# Designing a nanobody against a DUF1842 domain-containing protein

Target, a DUF1842 domain-containing protein from Planctomycetia: MIKDLEKLLTGAKMTGQFTVTGKADKPPAKEEYTITLAQKIPEGDLWLIKANIKYGNTDKTFPIPLEIKWAGDTPVITLTNLSIPGLGTFSSRVVIYEGRYAGTWQHDKVGGHLFGTIERAEDSKKEEKK

Starting nanobody: QVQLQESGGGLVQPGGSLTLSCAASGYTYRIVWMGWFRQAPGKENEGVAAIFALTGSTTYADSVKGRFTISRDNAKDTVYLRMNSLKPEDTAIYYCASLNYLSSSPGLKDYWGQGTQVTVSS

Folding the sequences together gives this model.
């Protein structure tokens, strides 16, 4: 399960939407991220996740330490009051199942929901085959 | 409990340099990263720089890139922030912080020092 999740997430493209609590008059905003590295750390449930936003070829993301907990075979990304220098304080719970993700986000005093789909790196490479 | 002790703050002229240090002690937890935040009077806390303990990777706020350098000694319990080309807007209390991993249950937890004053003034 752990190695399968590393392979699922590393190189994956996450495409979806997020909401902002208290801004119900606005439609959910689009989001897109590529996870460049998803690595399990040997102790406990700790992972390092590195993701880019695609504007040019610059890697501007900070590797994010987080926990991944398991409900049976289902991974749940878990952050509680994680402070990231330059970016603020984050909390989140995100379920990943059957090529989809859904959960909550909090950044400082602002939060909401997020959801979307996961395109595996392997699926992106299918178009290159003979 | 993790204890973080900053040192090296002080008064410096614009264009000058200072090096802050932070020693971590009293911990039984894995350190994930150590870094620096700063707070100027009347402003919100701002992350400045961090170094990841496992990889040595560093990150910086845009406002300090090219001027500040974070580093870690070989003993791995002390980090330094070398601040060059200091500007009046760098005036703040600088806090050392660490993110630690608790193997026994609570997971990730951050710890903070008491802060050291840096003043950039002519």
């Amino acid at each position: 399960m752990i190695k399968d999740l590393e392979k699922l997430l590393t190189g994956a493209k996450m495409t979806g939407q997020f909401t902002v609590t208290g801004k119900a008059d606005k439609p959910p905003a689009k989001e897109e991220y590529t996870i460049t590295l998803a690595q399990k750390i040997p102790e406990g449930d700790l992972w390092l996740i590195k993701a880019n936003i695609k504007y040019g070829n610059t890697d501007k993301t900070f590797p994010i330490p987080l926990e991944i907990k398991w409900a049976g075979d289902t991974p749940v990304i878990t952050l509680t009051n994680l402070s990231i220098p330059g970016l603020g304080t984050f909390s989140s719970r995100v379920v990943i199942y059957e090529g989809r993700y859904a959960g909550t986000w909090q950044h400082d005093k602002v939060g909401g929901h997020l959801f979307g789909t996961i395109e595996r790196a392997e699926d992106s490479k299918k178009e290159e085959k003979k | 409990q993790v204890q973080l002790q900053e040192s090296g703050g002080g008064l410096v002229q614009p264009g000058g340099s200072l090096t802050l240090s932070c020693a971590a002690s009293g911990y039984t937890y894995r350190i994930v990263w150590m870094g620096w935040f700063r707070q100027a009077p009347g402003k919100e806390n701002e992350g400045v720089a961090a170094i990841f303990a496992l990889t040595g990777s560093t990150t910086y706020a845009d406002s300090v890139k090219g001027r500040f350098t974070i580093s870690r000694d070989n003993a791995k319990d002390t980090v330094y922030l070398r601040m060059n080309s200091l500007k009046p807007e760098d005036t703040a209390i600088y806090y050392c912080a660490s993110l630690n991993y608790l193997s026994s249950s609570p997971g990730l937890k951050d710890y903070w020092g008491q802060g050291t004053q840096v003043t950039v003034s002519s």

The site spans target strand residues, including Leu46, Phe62 to Glu67 and Leu82 to Ile84, and neighbouring loops that carry Glu43 and Pro85. Much of it is hydrophobic, with some acidic side chains.

All structures and binding outcomes here are computed, not measured. Numbering runs sequentially along each chain and follows no antibody scheme. Every swap is made in the binder, and the starting nanobody is the first lead.

## Trial 1

Problem: Does tryptophan 33 to phenylalanine, in CDR1, affect binding?

Solution: It seems to: predicted binding weakens. The ring shrinks and loses its hydrogen-bond donor, but neither version docks convincingly, so no contact can be blamed. Trp33 stays.

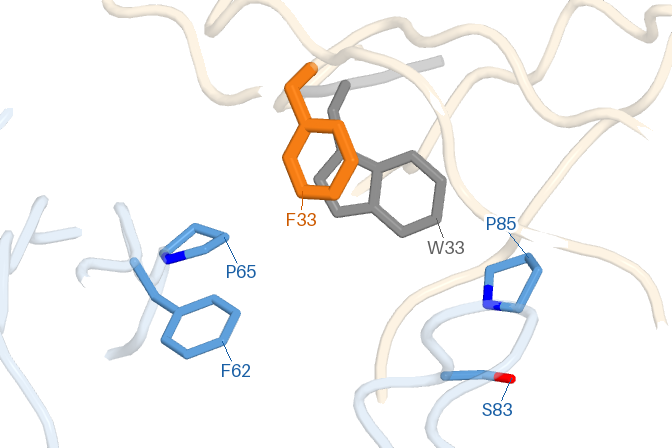
Tryptophan 33 to phenylalanine near target Phe62, Pro65, Ser83 and Pro85, with the old side chain gray, the new one orange and target residues blue. Here and below, any dashes link polar atoms that lie close in one sampled model; the text follows the consensus of the predictions, so the two can differ.

## Trial 2

Problem: Is valine 32 to tyrosine, in CDR1, an upgrade over the current lead?

Solution: No, it's a predicted downgrade. A large aromatic replaces a compact branched side chain, though the cause is unclear while both poses are uncertain. Val32 stays.

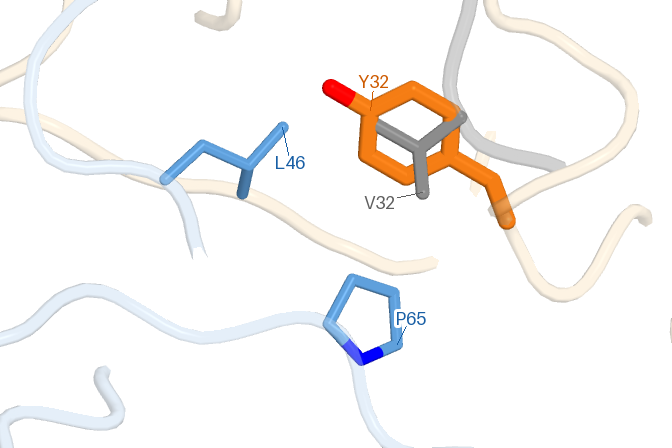
Valine 32 to tyrosine, with target Leu46 and Pro65.

## Trial 3

Problem: Would leucine 99 to aspartate, in CDR3, make the binder better?

Solution: Probably not; it looks worse in the prediction. Charge may be unwelcome at this hydrophobic position, but there is no reliable pose to check that against. Leu99 stays.

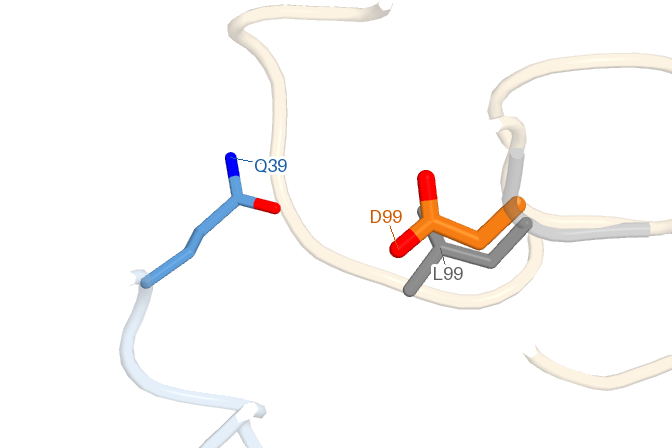
Leucine 99 to aspartate, with target Gln39 and the old binder laid onto the new pose.

## Trial 4

Problem: Does phenylalanine 52 to glycine, in CDR2, change how the binder binds?

Solution: It appears to: modelled binding weakens. Glycine removes the ring and loosens the backbone, and either could matter, since neither design has a trustworthy placement. Phe52 stays.

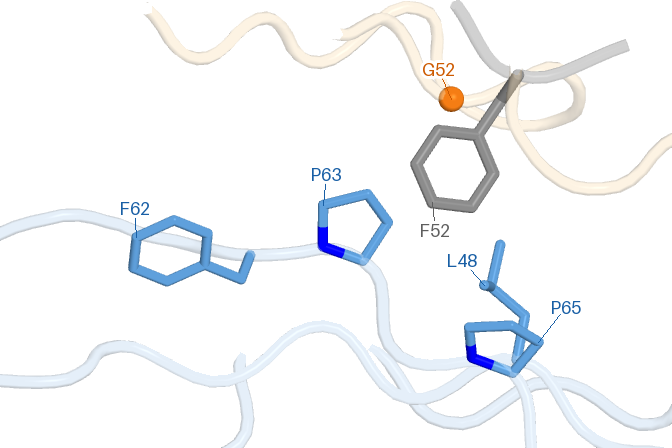
Phenylalanine 52 to glycine, with target Leu48, Phe62, Pro63 and Pro65.

## Trial 5

Problem: Is leucine 108 to threonine, in CDR3, an upgrade?

Solution: No, it's a computed downgrade. Threonine offers less hydrophobic surface, a possible cause that the uncertain poses cannot confirm. The starting nanobody is still the current lead.

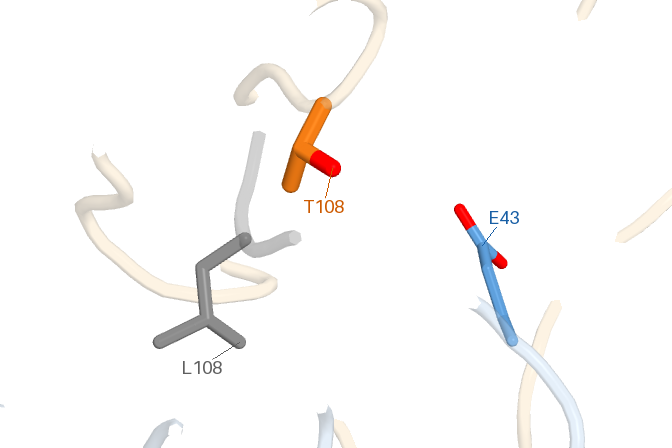
Leucine 108 to threonine, with target Glu43 and the old binder laid onto the new pose.

## Trial 6

Problem: Would lysine 109 to arginine, in CDR3, make the binder better?

Solution: Probably, yes. Predicted binding improves, and the nanobody now settles into a credible pose. Arg109 itself makes no lasting contact with the target, so any help is presumably indirect, perhaps through the shape of the loop. This design becomes the current lead.

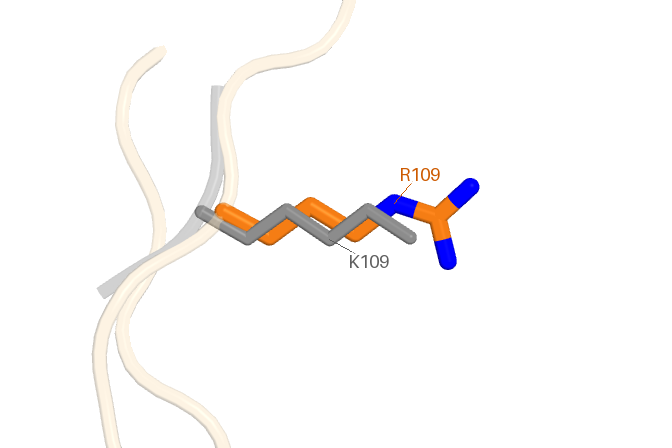
Lysine 109 to arginine, with the old binder laid onto the new pose and no target residue close enough to draw.

## Trial 7

Problem: Does aspartate 110 to glutamate, in CDR3, affect binding?

Solution: It seems to: predicted binding improves. Asp110 has no consistent partner, whereas the longer Glu110 hydrogen-bonds to target Ser83. Binder Arg30 also gains a salt bridge with target Glu43, and binder Phe52 meets target Pro65.

Meanwhile, binder Thr59 leaves target Phe62, and binder Leu108 eases away from target Leu46 and Pro65. With so much rearranged, the new hydrogen bond may not be the cause. Glu110 is carried forward.

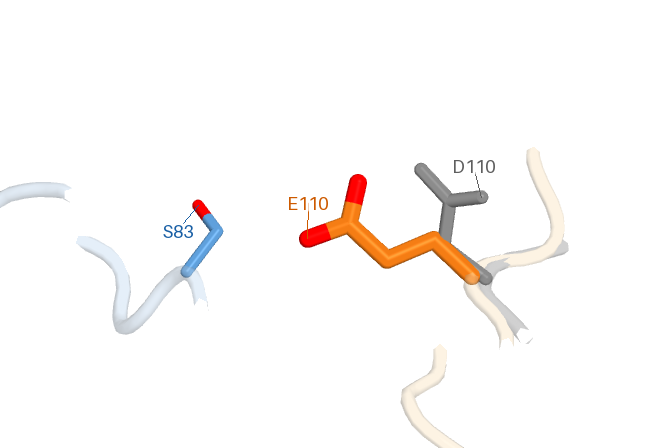
Aspartate 110 to glutamate, with target Ser83 and the old binder laid onto the new pose.

## Trial 8

Problem: Is valine 32 to isoleucine in CDR1, together with serine 57 to phenylalanine in CDR2, an upgrade?

Solution: Yes, it's a predicted upgrade. Ile32 rests against target Pro65, as valine does. Ser57 meets only target Pro63, while Phe57 also reaches target Phe62. Binder Leu54 loses touch with target Ile41. Extra hydrophobic burial plausibly helps, but neither swap can be credited alone. Both join the current lead.

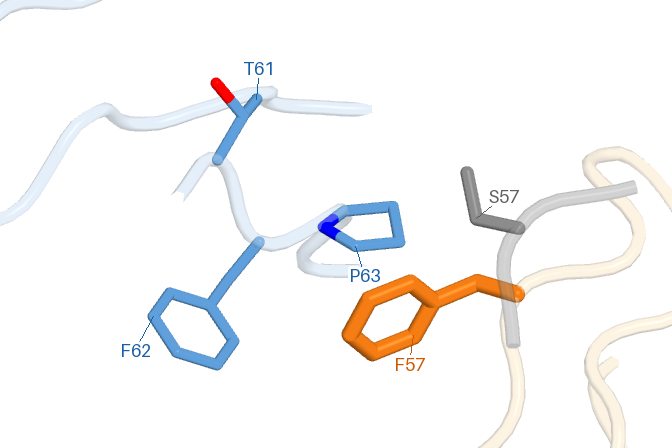
Serine 57 to phenylalanine, with target Thr61, Phe62 and Pro63.

## Trial 9

Problem: Would phenylalanine 57 to lysine in CDR2, plus tyrosine 101 to glutamine in CDR3, make the binder better?

Solution: Probably not; it looks far worse, and the model no longer places the binder reliably. In the current lead, Phe57 covers target Phe62 and Pro63. Binder Tyr101 lies against target Glu43, Gly44, Leu46 and Glu67, and hydrogen-bonds to Glu67 and the Asp45 backbone. Flexible polar chains probably cannot replace these rings, though the blame cannot be divided. Neither swap is kept.

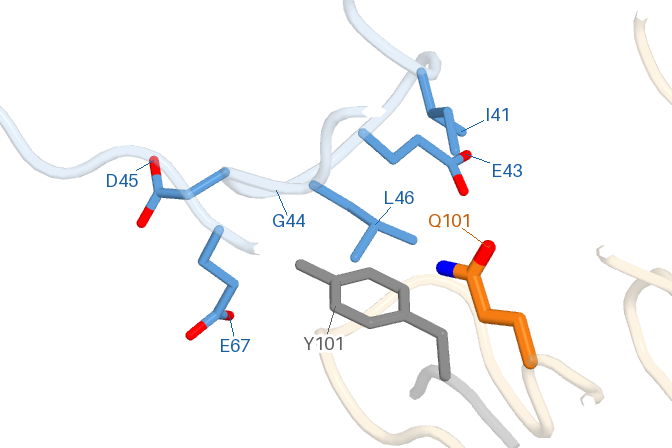
Tyrosine 101 to glutamine, with target Ile41, Glu43, Gly44, Asp45, Leu46 and Glu67.

## Trial 10

Problem: Does leucine 108 to phenylalanine, in CDR3, affect binding?

Solution: It seems to: computed binding improves. Leu108 only grazes target Pro65 and Leu82, but Phe108 nestles among target Leu46, Pro65, Leu66 and Leu82. The larger ring likely fills this hydrophobic patch better, even though binder Trp33 loses contact with target Ile84 and binder Tyr101 with target Gly44. Phe108 is carried forward.

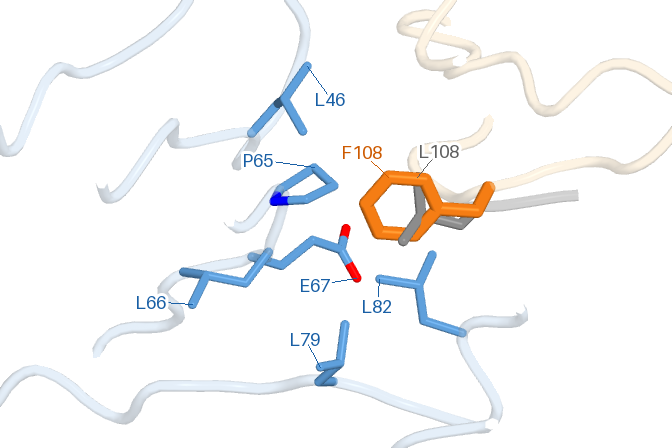
Leucine 108 to phenylalanine, with target Leu46, Pro65, Leu66, Glu67, Leu79 and Leu82.

## Trial 11

Problem: Is phenylalanine 108 to alanine an upgrade over the current lead?

Solution: No, it's a large predicted downgrade. Alanine's methyl group keeps none of the ring's hold on target Leu46, Pro65, Leu66 and Leu82. Taken with the threonine and leucine results, this suggests that the position rewards hydrophobic bulk. Phe108 stays.

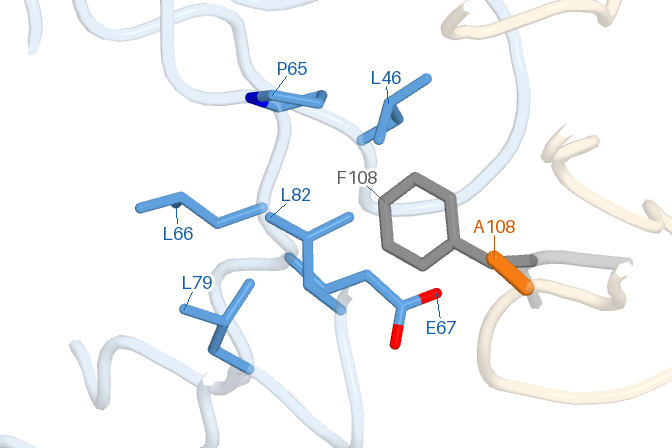
Phenylalanine 108 to alanine, with target Leu46, Pro65, Leu66, Glu67, Leu79 and Leu82.

## Trial 12

Problem: Would glutamate 110 to serine, in CDR3, make the binder better?

Solution: Probably not; predicted binding looks about unchanged. By now Glu110 merely brushes target Ser83, and Ser110 has no regular target partner. Binder Trp33 regains target Ile84. The earlier hydrogen bond from position 110 therefore seems dispensable in this design. The current lead keeps Glu110.

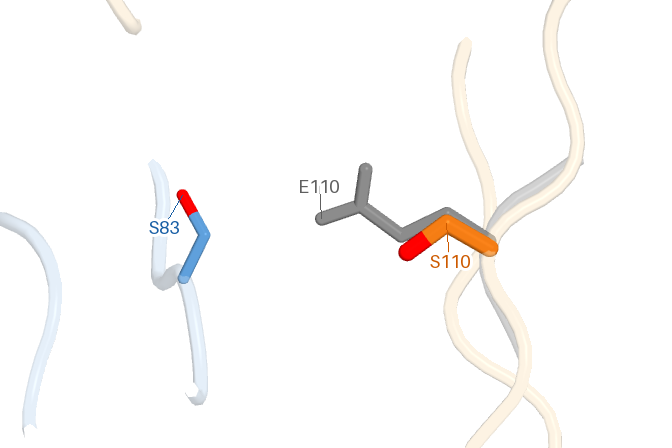
Glutamate 110 to serine, with target Ser83.

## Trial 13

Problem: Does phenylalanine 52 to proline, in CDR2, affect binding?

Solution: It seems to: predicted binding weakens sharply. Phe52 sits against target Pro65 and Ile84, while Pro52 holds on to neither. Proline probably lacks the reach and may also distort the backbone. Phe52 stays.

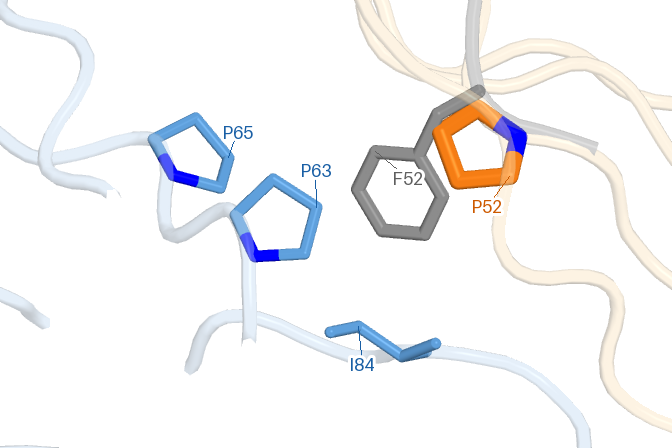
Phenylalanine 52 to proline, with target Pro63, Pro65 and Ile84.

## Trial 14

Problem: Is arginine 30 to tyrosine, in CDR1, an upgrade?

Solution: No, it's a modelled downgrade. Arg30 lies along target Ile41 and Glu43 and forms a salt bridge with Glu43. Tyr30 still touches that glutamate but loses both the charge pairing and the isoleucine, which likely explains the drop. Arg30 stays.

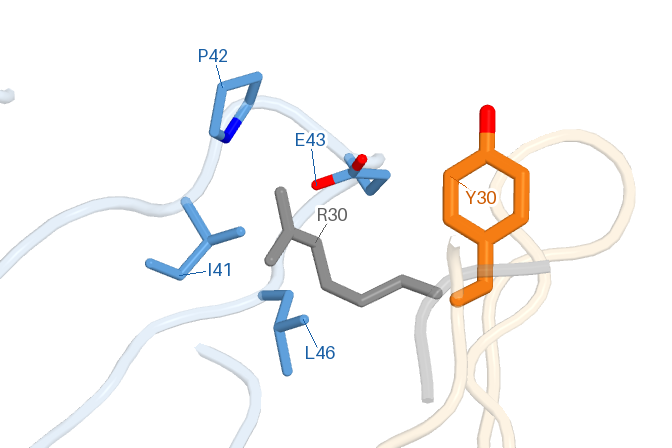
Arginine 30 to tyrosine, with target Ile41, Pro42, Glu43 and Leu46.

## Trial 15

Problem: Would phenylalanine 52 to arginine make the binder better?

Solution: Probably not; the prediction is far worse, and the docking becomes uncertain. Arginine has length, but brings a charge to the spot where the ring meets nonpolar target Pro65 and Ile84. Alongside glycine and proline, it suggests that this position needs both size and hydrophobicity. Phe52 stays.

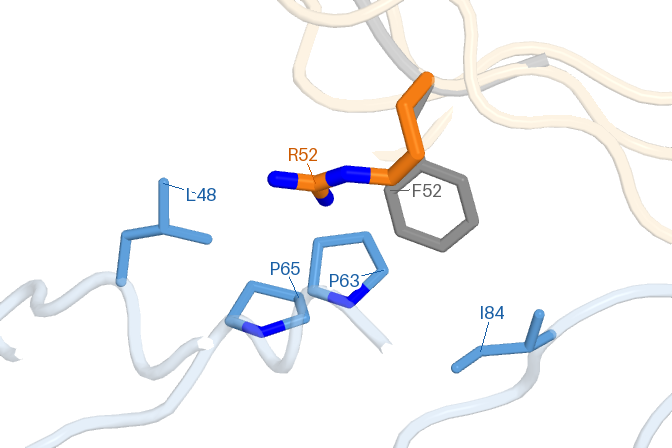
Phenylalanine 52 to arginine, with target Leu48, Pro63, Pro65 and Ile84 and the variant laid onto the earlier design's pose.

## Trial 16

Problem: Does phenylalanine 52 to tyrosine in CDR2, combined with tyrosine 101 to arginine in CDR3, affect binding?

Solution: It seems to: computed binding weakens greatly, and no dependable pose remains. Tyr52 adds a hydroxyl where phenylalanine meets target Pro65 and Ile84. Arg101 could in principle pair with target Glu43 or Glu67, but gives up the tyrosine's fit against target Leu46 and its hydrogen bonds to target Asp45 and Glu67. Either swap could be responsible, and both are dropped.

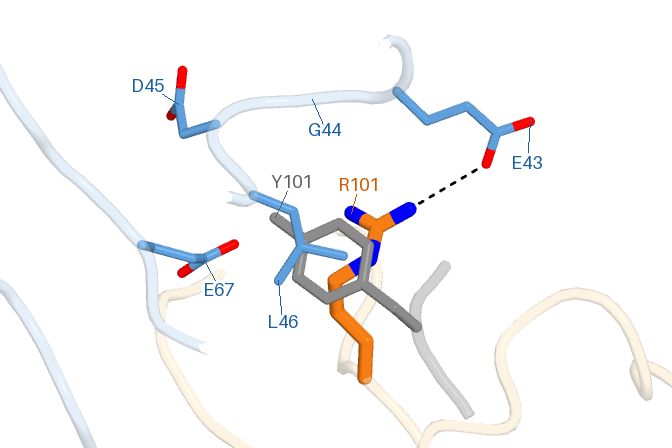
Tyrosine 101 to arginine, with target Glu43, Gly44, Asp45, Leu46 and Glu67.

## Trial 17

Problem: Is tryptophan 33 to proline, in CDR1, an upgrade?

Solution: No, it's a steep predicted downgrade. Trp33 leans on target Ser83 and Pro85 and hydrogen-bonds to the Ser83 backbone, whereas Pro33 touches target Pro65 in a shifted pose. Binder Thr59 picks up target Ile84, but binder Arg30 loses target Ile41 and Glu43, salt bridge included. Phenylalanine also fares worse here, so tryptophan's size and hydrogen-bond donor may both matter. Trp33 stays.

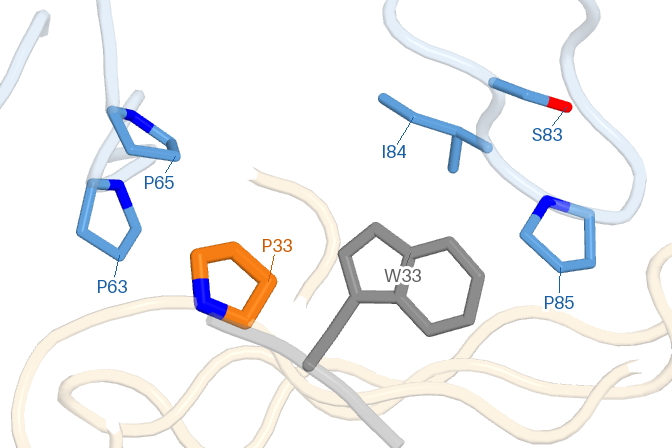
Tryptophan 33 to proline, with target Pro63, Pro65, Ser83, Ile84 and Pro85.

## What this target wants

The best design overall comes from trial 10: QVQLQESGGGLVQPGGSLTLSCAASGYTYRIIWMGWFRQAPGKENEGVAAIFALTGFTTYADSVKGRFTISRDNAKDTVYLRMNSLKPEDTAIYYCASLNYLSSSPGFREYWGQGTQVTVSS

It differs from the start by Ile32, Phe57, Phe108, Arg109 and Glu110. Its predicted binding is far better, and its interface is modelled with confidence.

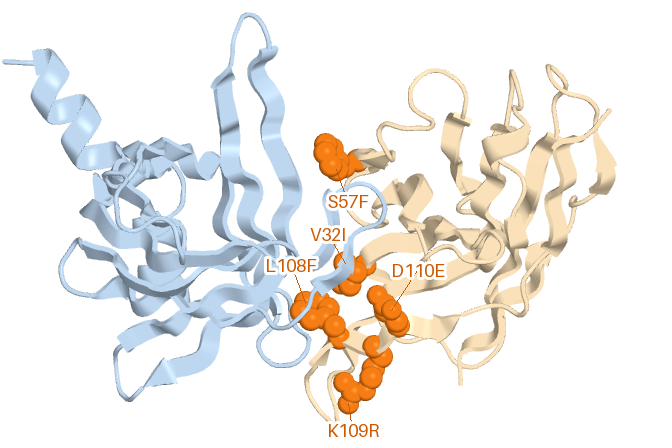
The whole final complex, with the target pale blue, the binder pale orange and side chains that differ from the start as orange spheres.

The predictions favor a largely aromatic binder surface. Phe108 fills the patch around target Leu46, Pro65, Leu66 and Leu82, Phe52 spans target Pro65 and Ile84, and Trp33 holds target Ser83 and Pro85. Ile32 and Phe57 extend the cover along target Phe62, Pro63 and Pro65, though their benefit is seen only as a pair. In support, binder Leu99 meets target Leu82, while binder Phe37, Ala50 and Thr59 surround target Pro85.

At the acidic loop, the predictions favor a positive charge at binder position 30, facing target Glu43. Binder Tyr101 combines packing with hydrogen bonds to target Asp45 and Glu67, although it is never swapped alone. Arg109 seems to help indirectly, and position 110 accepts glutamate or serine.

The swaps to avoid, by these predictions, are small residues at 108, glycine, proline or arginine at 52, phenylalanine or proline at 33, and tyrosine at 30. Tyrosine at 32 and aspartate at 99 also look unfavorable, on the weaker evidence of uncertain poses.